Engineer: The target is an SRPBCC family protein from Myxococcia: MPTVRVEEIVDAPRDALFAVLTDHEGADRFGGVQSCTIIRDGKPERNGLGAVRRVHLGGPAVLDEEIVVFDPPAVYEYRVIRARPLPVKHTLGRVELEALDANRTKVTWVSTFEITVPVVGKRIGNHAAPRFERAFRSTIRTAATLALGAAA

The starting design is a 72-residue minibinder: DKERKRERIEALIAKAEELLRFLEEFMRFRNRRSNRDDDSDNDFFADFLDDDFFIEIMKPLRKLREYLKKKQ

How does it sit?

Analyst: All structures and outcomes here are computed predictions, not measurements. The binder's first helix lies against target Gly59, Pro60, Pro85 and Val117. Its second makes backbone hydrogen bonds to target Gly32 and Leu57 and leans on the target helix spanning Arg123 to Phe132. Its third meets that same helix and target Val119.

Engineer: We'll call the running best the template. What about Phe44Gln, replacing a second-helix ring that contacts target Gly32, Leu57, Arg131 and Phe132?

Analyst: It ranks worse, with no reliable placement. Glutamine is probably too polar for this largely hydrophobic patch.

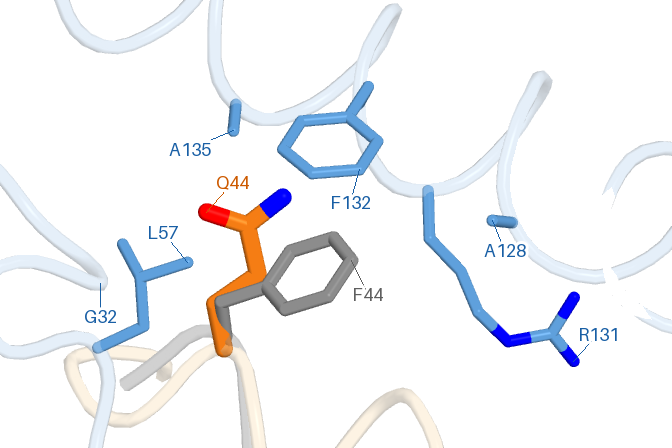
Phe44Gln near target Gly32, Leu57, Arg131 and Phe132, with the old side chain gray, the new orange and target residues blue. These views use one predicted model apiece and draw its polar contacts as dashes; some don't hold up in repeat predictions, and the text doesn't count them.

Engineer: And Phe26Leu, where the first helix rests on target Pro60 and Pro85?

Analyst: Predicted affinity is higher, making this the template. Leucine keeps Pro85, binder Phe29 picks up Pro60, and binder Asp52 gains a salt bridge to target Arg131. The smaller side chain may let its neighbors settle.

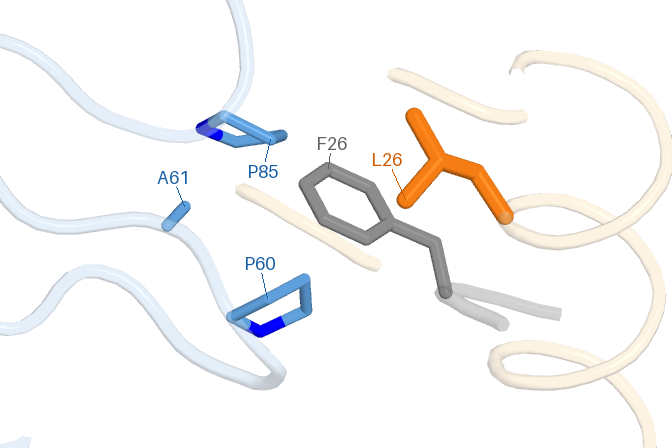
Phe26Leu beside target Pro60, Ala61 and Pro85.

Engineer: Binder Phe45 covers target Gly58 through Ala61. What does Phe45Ile do?

Analyst: Computed binding goes down. The backbone bond to target Leu57 survives, but contact with Gly59 and Pro60 goes. A flat ring likely covers this turn better than a branched chain.

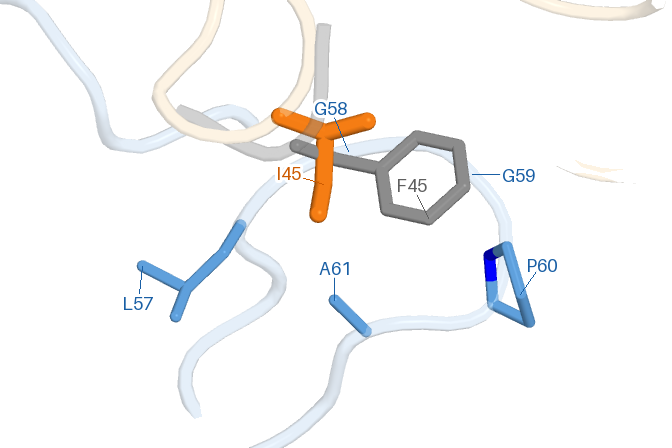
Phe45Ile against target Leu57 through Ala61.

Engineer: Next is Phe29Tyr + Phe44Leu + Asp50Gln. Phe29 touches target Gly59 and Pro60, Phe44 occupies its patch, and loop residue Asp50 bonds to target His127 and Arg131.

Analyst: That is inferior by the score. Tyrosine hydrogen-bonds to Gly59's backbone but leaves Pro60, leucine keeps Phe44's partners, and glutamine gives up a hydrogen bond and a salt bridge. Losing the charge may matter, though no change is isolated.

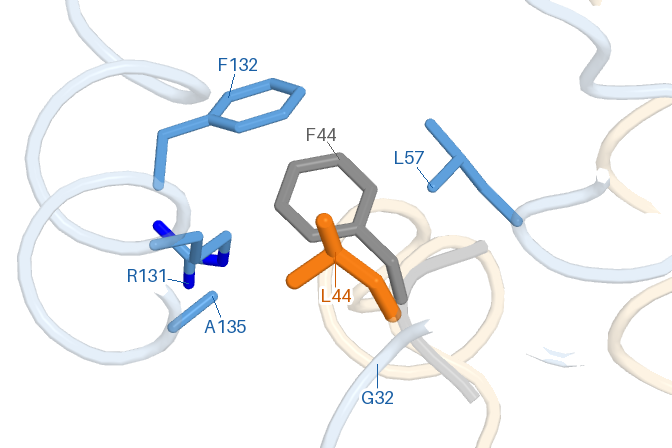
Phe44Leu among target Gly32, Leu57, Arg131 and Phe132.

Engineer: How about Leu19Thr + Ala46Val + Leu49Phe? Only Leu19, in the first helix, has a steady partner, target Val117.

Analyst: This ranks better, and all three enter the template. Threonine only grazes the target and valine makes no lasting contact, but loop residue Phe49 reaches target Leu86, as does binder Phe48. Covering that leucine could explain the gain, although the changes can't be credited separately.

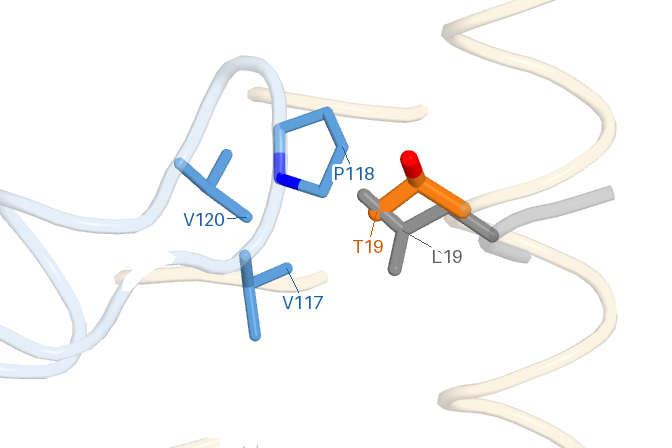
Leu19Thr near target Val117, Pro118 and Val120.

Engineer: Then Arg33Gln + Glu56Thr? Arg33 lies against target Gly58 and Gly59, while Glu56, in the third helix, hydrogen-bonds to target Arg123 and His127.

Analyst: Predicted affinity is essentially unchanged, so the template stays. Glutamine just brushes Gly59, and threonine keeps only the backbone bond to Arg123. Binder Asp52 now bonds to His127, perhaps compensating.

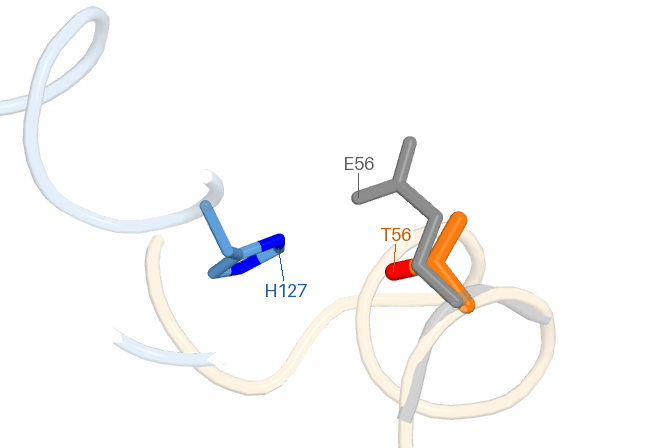
Glu56Thr beside target His127.

Engineer: Consider Leu26Met + Phe53Lys + Leu61Phe. On the target, Leu26 touches Pro85, Phe53 touches Ile124 and His127, and Leu61 touches Val119 and Val120.

Analyst: Computed binding goes down sharply, and the binder's position becomes uncertain. Putting lysine's charge against Ile124 is a plausible cause, but either other change could contribute.

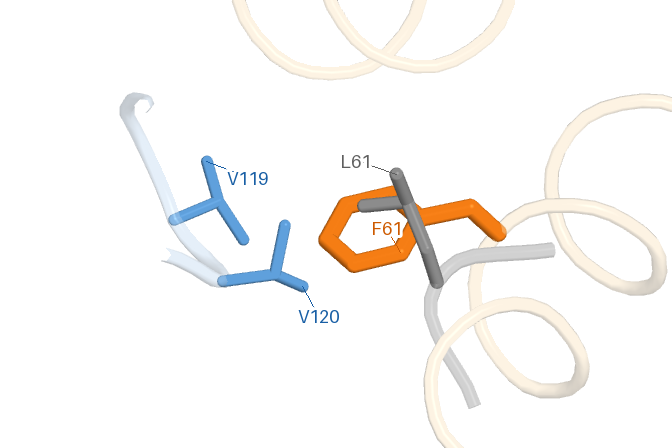
Leu61Phe laid onto the earlier design's pose, near target Val119 and Val120.

Engineer: What of Phe48Trp? That second-helix ring sits among target Leu86, Ile124, His127 and Ala128.

Analyst: It ranks far worse. Tryptophan trades Leu86 for target Arg131, and binder Leu26 loses target Pro85. The larger ring probably fits poorly and disturbs nearby packing.

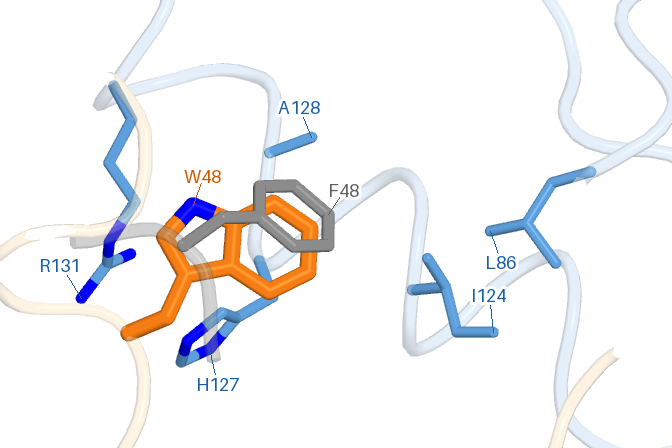
Phe48Trp among target Leu86, Ile124, His127, Ala128 and Arg131.

Engineer: And Asp43Val, in the loop just before the second helix, touching target Gly58?

Analyst: Predicted affinity is much lower, and no dependable pose emerges. Aspartate often stabilizes the start of a helix, which may apply here, but its target contact alone doesn't explain the drop.

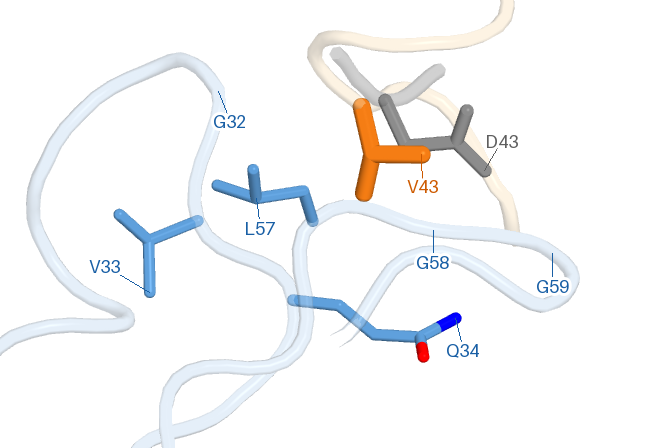
Asp43Val near target Gly32, Gln34, Leu57 and Gly58.

Engineer: This round is Phe44Asn + Ile57Gln. Phe44 holds its hydrophobic patch, and Ile57, in the third helix, contacts target Val120, Arg123, Ile124 and His127.

Analyst: The pair is far inferior by the score. The binder shifts, with asparagine almost detached. Glutamine keeps Val120 and hydrogen-bonds to Arg123, but leaves Ile124 and His127. Both amides likely sacrifice nonpolar packing.

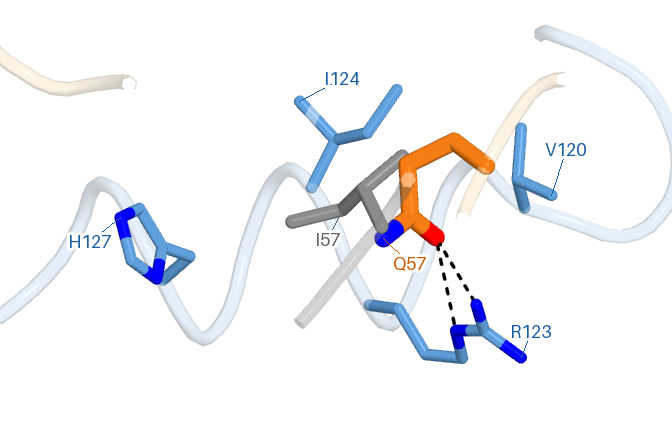
Ile57Gln beside target Val120, Arg123, Ile124 and His127.

Engineer: What happens with Phe45Tyr + Leu61His? Phe45 covers target Gly58, Pro60 and Ala61, and Leu61 meets target Val119 and Val120.

Analyst: Computed binding goes down a long way. Tyrosine retains its predecessor's contacts and adds target Gly59, whereas histidine loses both valines. That suggests the polar histidine is costly, without clearing tyrosine.

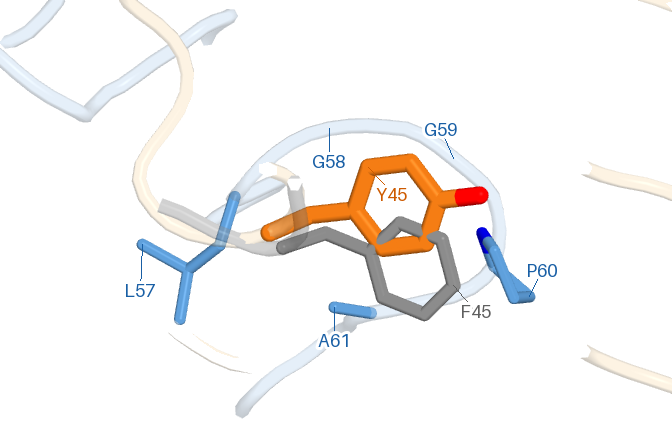
Phe45Tyr against target Leu57 through Ala61.

Engineer: And Phe29Leu + Leu64Tyr? Phe29 rests on target Gly59 and Pro60, while Leu64, in the third helix, now scarcely reaches target Val119.

Analyst: It is superior by the score and becomes the template. Leucine only skims Pro60, but tyrosine settles against Val119, and binder Asp43 adds target Leu57. Tyrosine's longer reach may help, though neither change appears alone.

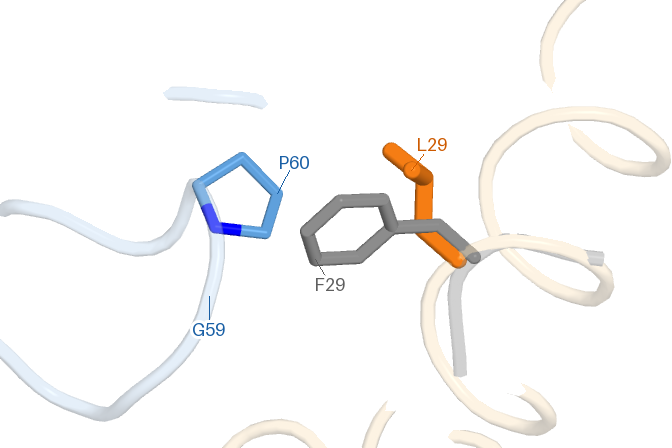
Phe29Leu beside target Gly59 and Pro60.

Engineer: How does Asp1Gly + Phe48Trp + Ile57Glu fare? Terminal Asp1 has no regular partner, while Phe48 and Ile57 share target Ile124 and His127.

Analyst: It ranks much worse and can't be placed with confidence. Tryptophan has already hurt alone, and a charge at position 57 probably compounds the problem.

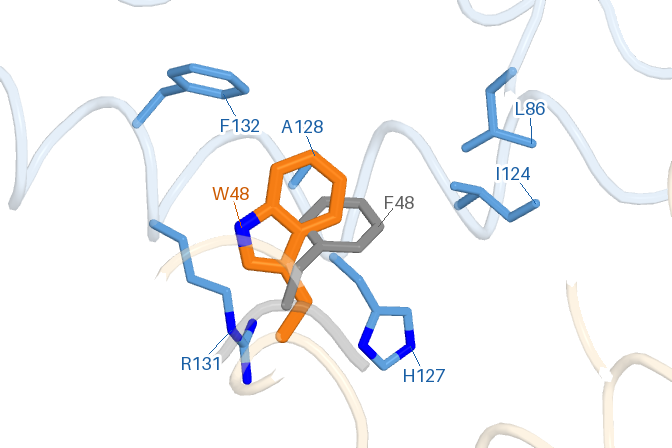
Phe48Trp near target Leu86, Ile124, His127 and Phe132.

Engineer: Take Asp43Val + Ile57Glu. Asp43 touches target Leu57 and Gly58, and Ile57 still meets target Val120, Arg123, Ile124 and His127.

Analyst: Predicted affinity is far lower. In a shifted pose, valine makes a backbone bond to target Gly31, and glutamate forms a salt bridge with Arg123 but loses Ile124 and His127. The new bonds apparently can't replace the old packing.

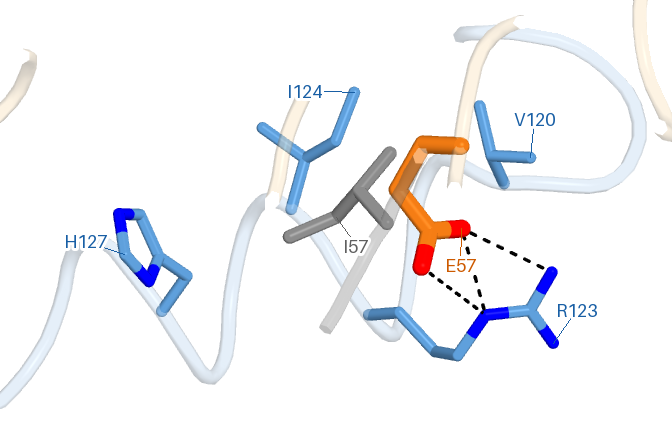
Ile57Glu among target Val120, Arg123, Ile124 and His127.

Engineer: What about Phe48Trp alone on this template, where the ring still contacts target Leu86, Ile124, His127 and Ala128?

Analyst: The variant is inferior by the score. Tryptophan again swaps Leu86 for target Arg131, and the binder moves, consistent with too much bulk.

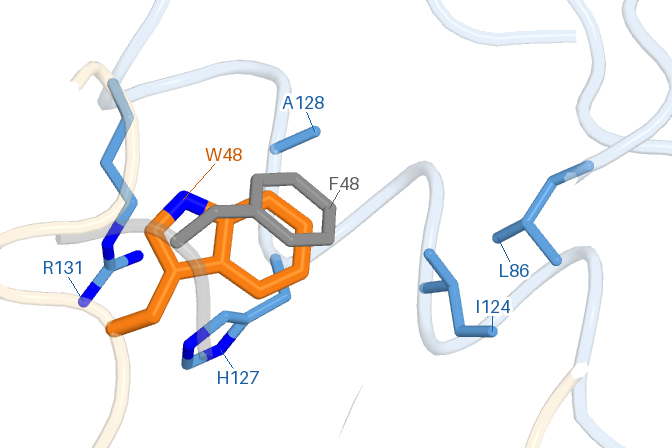
Phe48Trp beside target Leu86, Ile124, His127, Ala128 and Arg131.

Engineer: And Ile57Glu alone, starting from that same packing against target Val120, Arg123, Ile124 and His127?

Analyst: Computed binding goes down steeply. Glutamate again pairs with Arg123 and lets go of Ile124 and His127. This change is enough to do the damage, probably because the site needs nonpolar coverage more than a salt bridge.

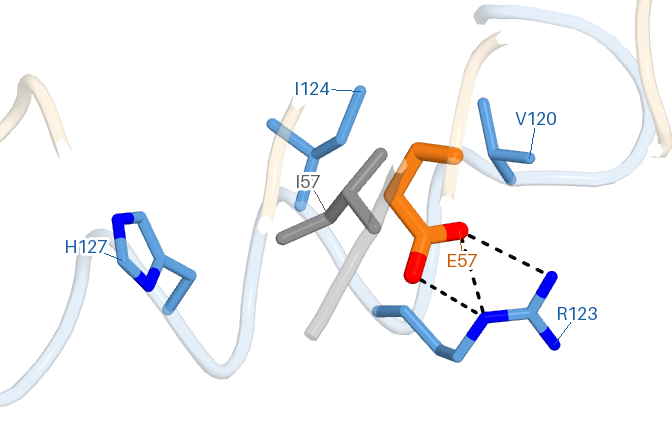
Ile57Glu against target Val120, Arg123, Ile124 and His127.

Engineer: Which design is best overall?

Analyst: The one carrying Leu19Thr + Phe26Leu + Phe29Leu + Ala46Val + Leu49Phe + Leu64Tyr, which ranks far better than the start and has a confidently predicted interface: DKERKRERIEALIAKAEETLRFLEELMRLRNRRSNRDDDSDNDFFVDFFDDDFFIEIMKPLRKYREYLKKKQ

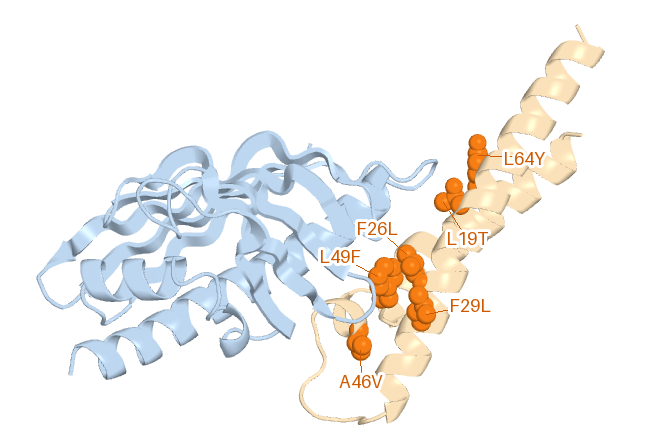
The final complex, with the target pale blue, the binder pale orange and side chains that differ from the start as orange spheres.

Engineer: So what does this target want?

Analyst: The predictions favor a closely fitted hydrophobic center: binder Phe44 on target Leu57 and Phe132, Phe45 across the target's Gly58 to Ala61 turn, and Phe48 and Ile57 on target Ile124 and His127. Backbone hydrogen bonds to target Gly32 and Leu57 hold the second helix, with aspartate preferred over valine just before it. At binder position 26, leucine does better than phenylalanine.

Around that center, the best design places Phe49 on target Leu86, Phe53 on target Ile124, Leu61 and Tyr64 on target Val119, and Asp50 and Asp52 beside target Arg131, though their individual contributions are unresolved. The predictions argue against polar residues at binder positions 44 and 57, isoleucine at 45 and tryptophan at 48, and, less certainly, against lysine at 53 or histidine at 61.